The target was large ribosomal subunit protein bL33m, from Eutheria.

Target sequence: MFLSAVFFAKSKSKNILVRMVSEAGTGFCFNTKRNRLREKLTLLHYDPVVKQRVLFVEKKKIRSL

Starting minibinder sequence: HDEDEDEDEDEEEYEEGLAKYPAAERREYRRRNRENKVVFQYILSLLSSRERRLFLSVLRRSPEMFDALLAAYRRSKSALIRSLRALLRANQ

All structures and effects on binding described here were predicted by a model, not measured in a laboratory.

## Variant 1: F66W

The binder's Phe66, in helix 3, was changed to tryptophan. It had no contacts to go by, because the model could not place the starting design, the first reference, on the target with confidence. The edit was predicted to impair binding. The placement remained uncertain, so crowding by the larger ring was only a guess at the cause.

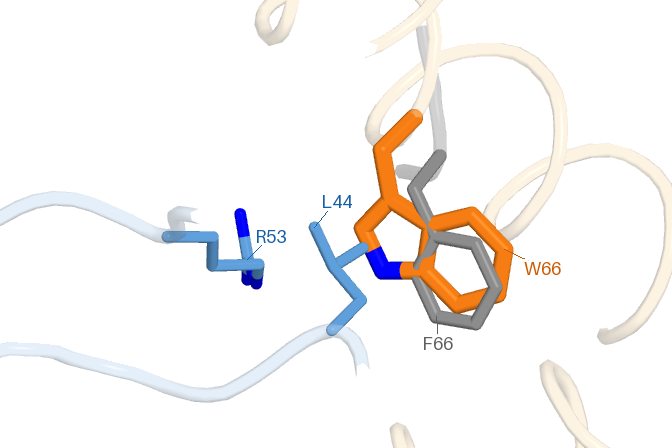
F66W near target Leu44 and Arg53, with the old side chain in gray, the new one in orange and target residues in blue. Throughout, dashed lines are the polar contacts of just the one model drawn; the discussion ignores those that don't recur across predictions.

## Variant 2: D8N

Asp8, in the binder's acidic N-terminal loop, became asparagine, which has a similar shape but no charge. The aspartate had no reliably assigned partner. Predicted binding was about the same. The model still could not settle on a pose, and the starting design stayed the reference.

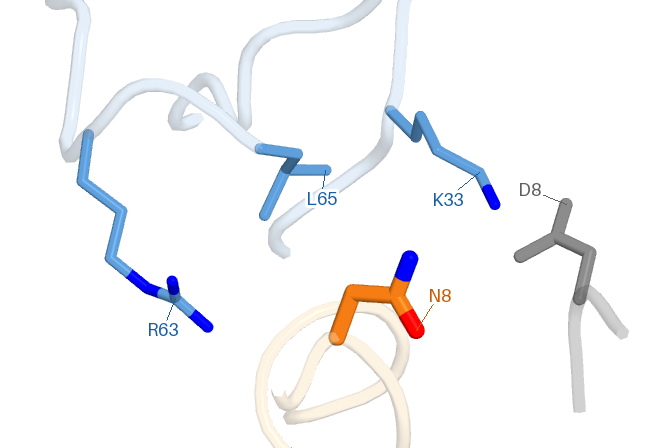
D8N with target Lys33, Arg63 and Leu65, the old binder overlaid on the new pose.

## Variant 3: E7L

Next door, the binder's Glu7, whose contacts were just as uncertain, was replaced by hydrophobic leucine. The swap was predicted to be tolerated, without any gain, and was not kept. Leu7 found no lasting partner on the target, which probably explained why such a marked change in chemistry mattered so little.

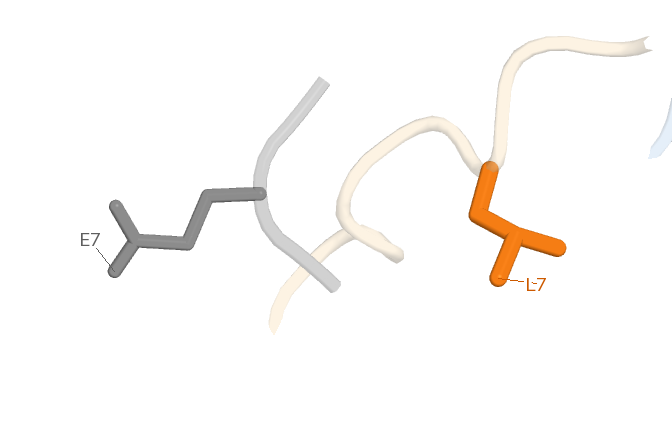
E7L, with the old binder overlaid on the new pose and no target residue near enough to show.

## Variant 4: R60M

Methionine replaced Arg60 in the binder's helix 2, keeping a long, flexible side chain but removing the positive charge. What the arginine touched could not be read from the unsettled reference. By the model, this variant was less likely to bind. It had no dependable pose either, so a role for the charge was plausible but unproven.

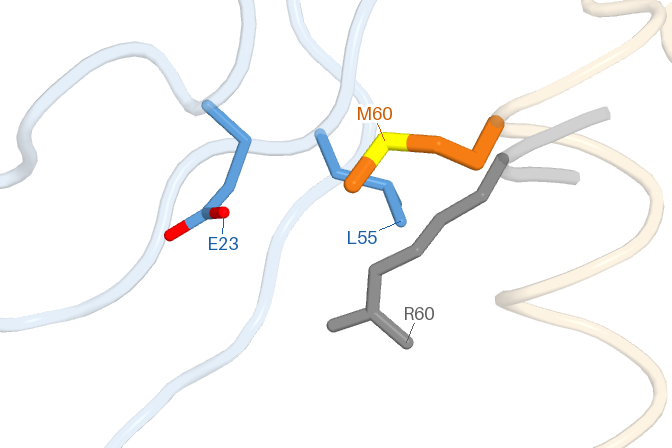
R60M with target Glu23 and Leu55.

## Variant 5: R32Q

Arg32, in the binder's helix 1, was changed to neutral glutamine. It too had no trustworthy contacts in the starting model. The variant was predicted to bind more tightly and became the reference. The binder now took up a defined position, with Gln32 resting against Tyr46 in a target strand. The target is rich in lysine and arginine, so removing a positive charge may have eased repulsion while leaving a side chain long enough to reach the tyrosine.

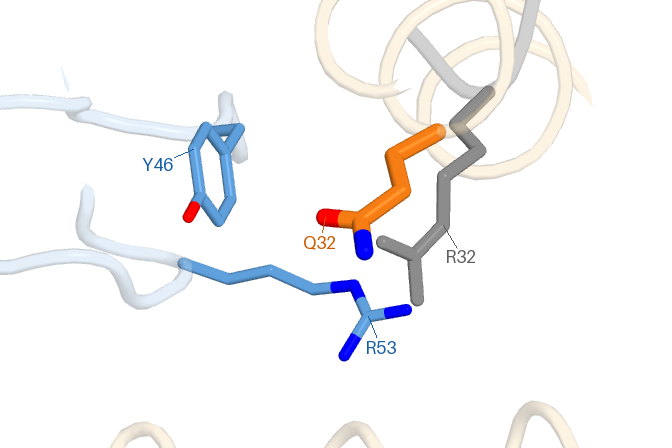
R32Q with target Tyr46 and Arg53.

## Variant 6: R60V

In the new reference, the binder's Arg60 lay against target Glu23 and Leu55 and formed a salt bridge with the glutamate. It was replaced by valine. Predicted binding was weaker, and the model lost confidence in the pose. Valine is short and uncharged, so it could not replace that ion pair. The missing charge would also account for the earlier methionine result.

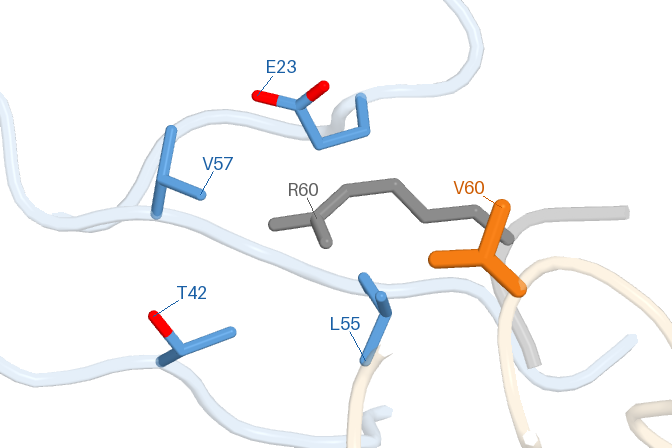
R60V with target Glu23, Thr42, Leu55 and Val57.

## Variant 7: D6N

Asp6, another acidic residue in the binder's N-terminal loop, made no consistent contact with the target and was changed to asparagine. The edit was predicted to be neutral, and the reference stood. Asn6 did not engage the target either, suggesting that this individual charge contributed little.

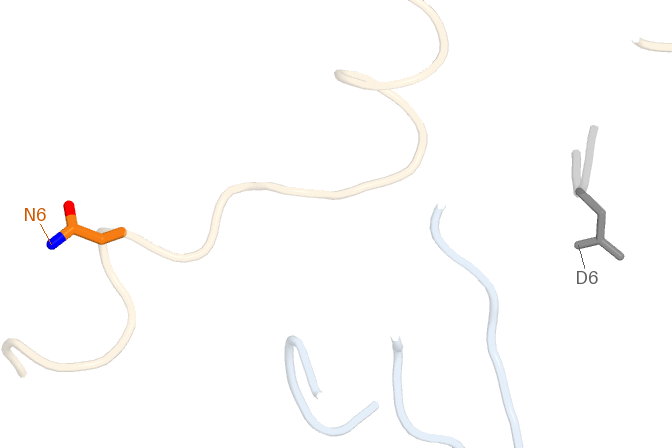
D6N, with the old binder superposed on the new pose and no target residue in range.

## Variant 8: R60F

Phenylalanine was put in place of the binder's Arg60, which touched target Leu55 and paired with Glu23. This was predicted to be damaging, and no reliable pose remained. Flexible, branched and aromatic hydrophobic side chains had now all fared worse than arginine. The simplest inference was that nonpolar surface could not make up for a positive charge facing Glu23.

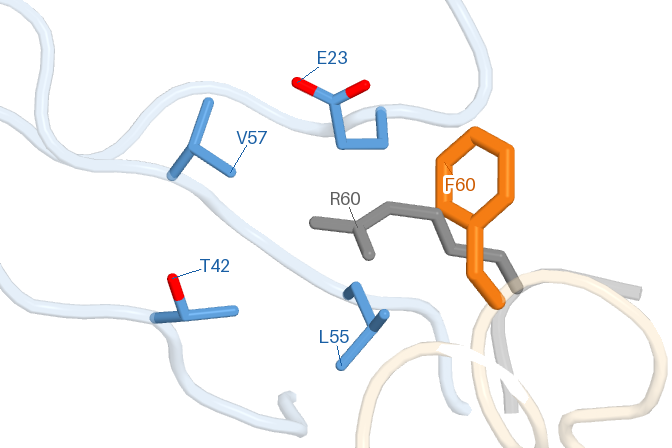
R60F with target Glu23, Thr42, Leu55 and Val57.

## Variant 9: Y14W

The binder's loop residue Tyr14, which leaned on target Phe28 and Phe30, was enlarged to tryptophan. Predicted binding was essentially unchanged, so tyrosine stayed. Trp14 kept no steady hold on the target. Since losing that aromatic packing had no apparent cost, it was probably not a major support of the complex.

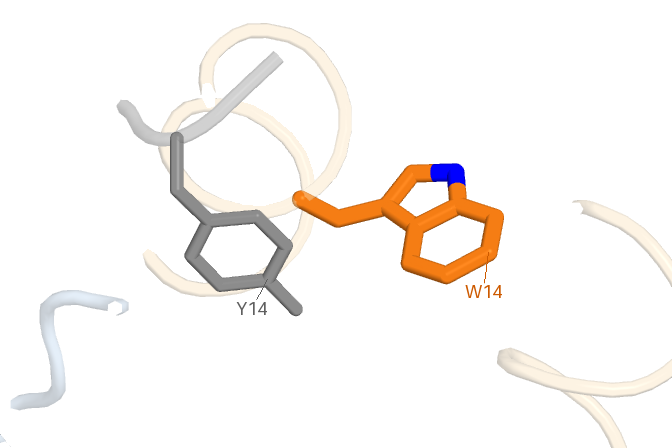
Y14W, with the old binder overlaid on the new pose and no target residue close enough to draw.

## Variant 10: K37N

Lys37, in the binder's helix 1, only grazed target Thr32. It was changed to the shorter, neutral asparagine. The variant was predicted to bind more weakly, and its placement became uncertain. Such a faint contact did not explain the loss. Asparagine is a poorer helix former than lysine, so the edit may have unsettled helix 1 itself.

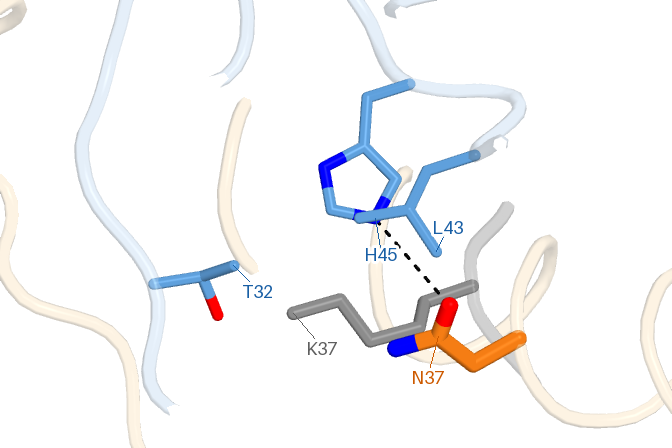
K37N with target Thr32, Leu43 and His45.

## Variant 11: F66A

The binder's Phe66, now seen to lie against target Leu44 and Arg53, was cut back to alanine. The edit was predicted to improve binding greatly, and this variant became the reference, carrying R32Q+F66A. The pose shifted: Ala66 still touched Leu44, while the binder's Leu70 came to rest on Arg53. The ring had probably been keeping helix 3 from settling against the target strands, which would also fit the poorer showing of the still bulkier tryptophan.

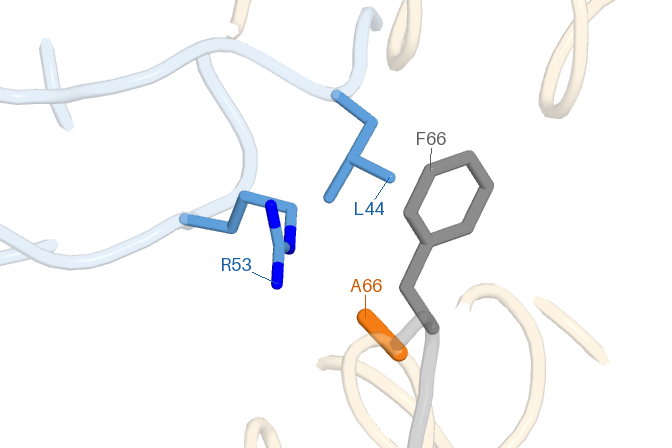
F66A with target Leu44 and Arg53.

## Variant 12: L56R

Leu56, in the binder's helix 2, packed against target Thr42 and Leu55 and was replaced by arginine. The model made this variant less likely to bind. Arg56 touched the same residues, so the contacts did not reveal the cause. Its broad guanidinium group may have been awkward to accommodate on this largely nonpolar patch.

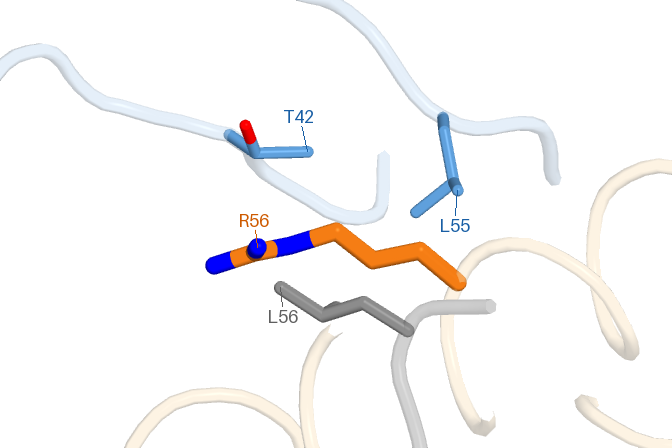
L56R with target Thr42 and Leu55.

## Variant 13: N36D

The binder's Asn36, in helix 1, sat against target Arg53. It was changed to aspartate, adding a negative charge with little change in shape. The edit was predicted to impair binding.

Asp36 did form a salt bridge with Arg53, and other contacts appeared: binder Glu11 met target Leu17, the backbones of binder Glu16 and target Cys29 hydrogen-bonded, and binder Tyr21 bonded to the backbone of target Pro48. However, the binder's Gln32 lost a hydrogen bond to Arg53. The aspartate may have drawn the arginine away from a better arrangement, at a cost the added contacts did not repay.

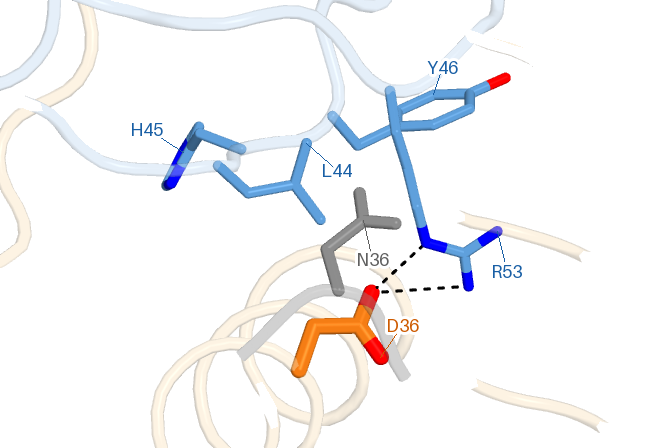
N36D with target Leu44, His45, Tyr46 and Arg53.

## Variant 14: L70V

Leu70, in the binder's helix 3, rested on target Arg53 and was shortened to valine. This was predicted to be advantageous, making R32Q+F66A+L70V the reference. Val70 kept the contact with Arg53, and binder Phe40 gained packing against target Thr42. As at position 66, a smaller side chain plausibly let the helices seat more closely. The hydrogen bond from Gln32 to Arg53 disappeared here too, so its loss alone was unlikely to explain the N36D result.

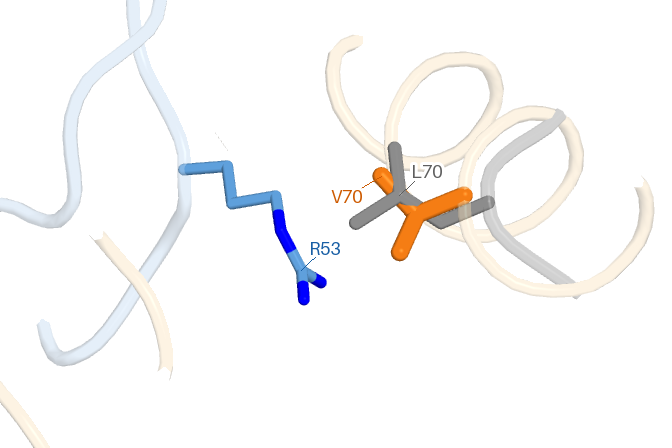
L70V with target Arg53, the old binder overlaid on the new pose.

## Variant 15: K37R

The binder's Lys37, which by now had no persistent contact with the target, was exchanged for arginine. The change was predicted to be tolerated but brought no benefit, and lysine was retained. Arg37 merely brushed target Phe30, Thr32, Leu43 and His45. Taken with the asparagine result, this suggested that a long, basic, helix-friendly residue mattered more here than any particular contact.

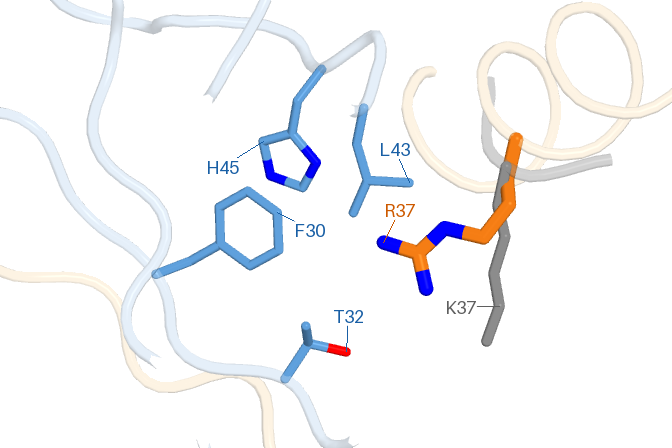
K37R with target Phe30, Thr32, Leu43 and His45.

## Variant 16: L56K

Lysine replaced the binder's Leu56, still packed against target Thr42 and Leu55. Predicted binding stayed about level, and the reference was unchanged. Lys56 preserved the packing, probably through the hydrocarbon part of its side chain. Positive charge alone was therefore a poor explanation for the arginine result. Lysine's slimmer tip may have fitted more easily, although the two edits were made on different references.

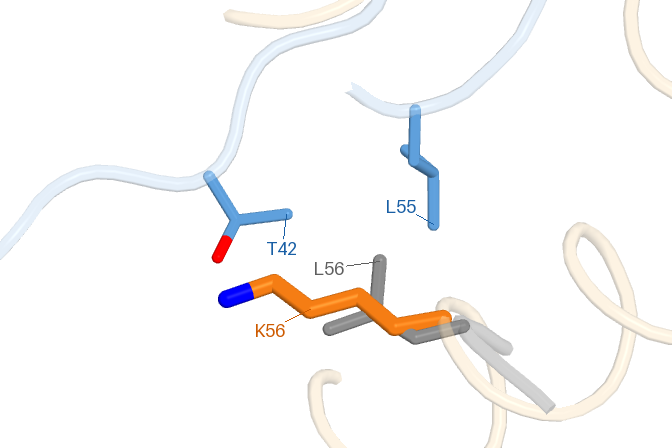
L56K with target Thr42 and Leu55.

## Variant 17: N36D

The aspartate edit was repeated on the reference containing Val70. Here the binder's Asn36 packed against target Leu44 and Arg53 and hydrogen-bonded to the arginine. Once again, predicted binding was weaker.

Asp36 made its salt bridge with Arg53 but no longer touched Leu44, and the binder's Glu35 lost its own salt bridge to Arg53. In both backgrounds, then, the aspartate engaged the arginine as another partner let go. A neutral amide seemed better able to share Arg53, and it would be less costly to bury beside a leucine.

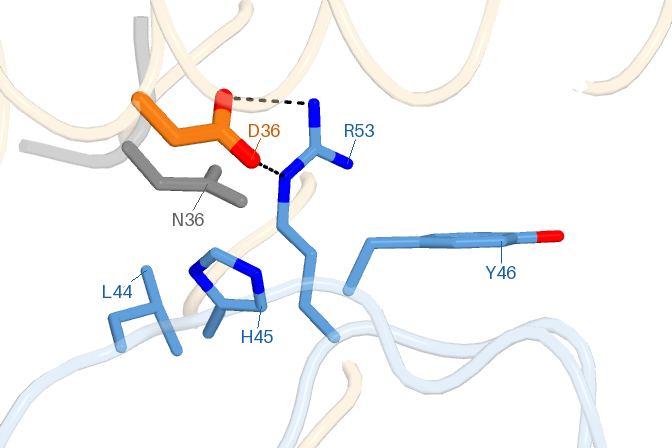
N36D in the Val70 background, with target Leu44, His45, Tyr46 and Arg53.

## Variant 18: A66N

The binder's Ala66, in contact with target Leu44, was changed to the larger, polar asparagine. The variant was predicted to bind far more weakly.

Asn66 still touched Leu44, but the pose moved. Target Arg53 lost its salt bridge with binder Glu35, its hydrogen bond with Asn36 and its packing with Val70. In exchange, binder Glu25 paired with target Lys51, Gln32 bonded to Arg53, and Asn36 bonded to the backbone of target Leu44. An amide pressed against leucine probably disrupted the close fit that alanine allowed. Along with the aromatic results, this pointed to a site needing both small size and nonpolar character.

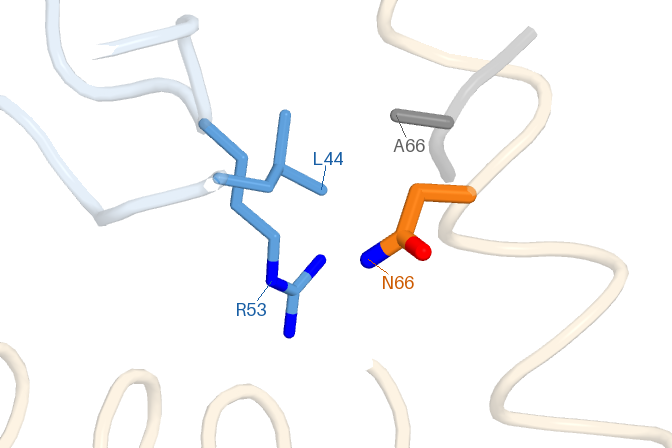
A66N with target Leu44 and Arg53.

## Variant 19: E13D

Glu13, in the binder's N-terminal loop, made glancing contact with target Asn31 and Thr32. It was shortened to aspartate, keeping the charge. The edit was predicted to leave binding much as it was and was not carried forward. Asp13 had no regular contact with the target, so the glutamate's light touch had probably added little.

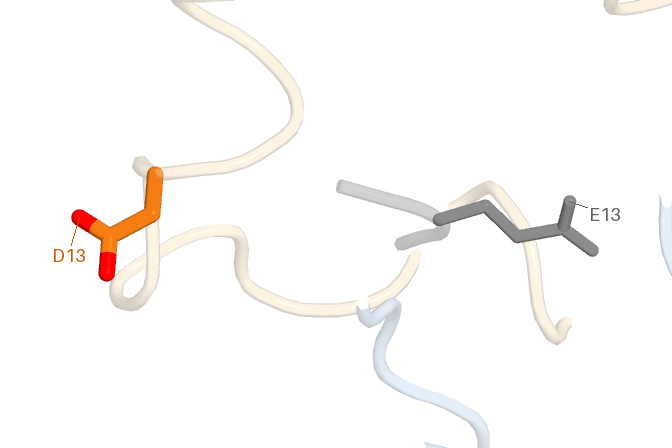
E13D, with the old binder superposed on the new pose and no target residue near enough to show.

## The final design and what the predictions favored

The best design overall was variant 14, carrying R32Q+F66A+L70V. It was predicted to bind far more tightly than the start, and its interface was modelled with confidence.

Final sequence: HDEDEDEDEDEEEYEEGLAKYPAAERREYRRQNRENKVVFQYILSLLSSRERRLFLSVLRRSPEMADALVAAYRRSKSALIRSLRALLRANQ

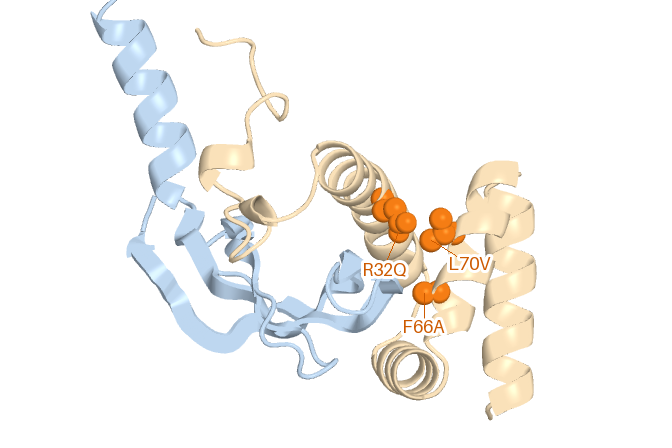
The whole final complex, with the target in pale blue, the binder in pale orange and the side chains that differ from the start as orange spheres.

The predictions favored a close fit around target Leu44 and Arg53. That meant small, nonpolar alanine at binder position 66, compact valine at 70 and neutral asparagine at 36. Binder Glu35 and Asp67 already formed salt bridges with Arg53, though Arg74 placed a like charge nearby.

On the binder's helix 1, glutamine was preferred to arginine at 32, against target Tyr46, and a long basic residue suited 37. Tyr29 and Asn33 engaged target His45 and Tyr46, while Phe40 covered Thr42, Leu43, Leu44 and Leu55, but none of these binder residues was varied. On helix 2, the model favored arginine at 60 to pair with target Glu23, and leucine or lysine at 56 to lie on Thr42 and Leu55.

The binder's N-terminal loop made backbone hydrogen bonds to target Asn31 and Cys29 through Tyr14 and Glu16, and Glu16 also paired with target Arg19. Even so, the side-chain edits tried in that loop made little predicted difference. The choices the predictions argued against lay in the helices: aromatic rings or asparagine at 66, hydrophobic replacements at 60, aspartate at 36, asparagine at 37 and arginine at 56.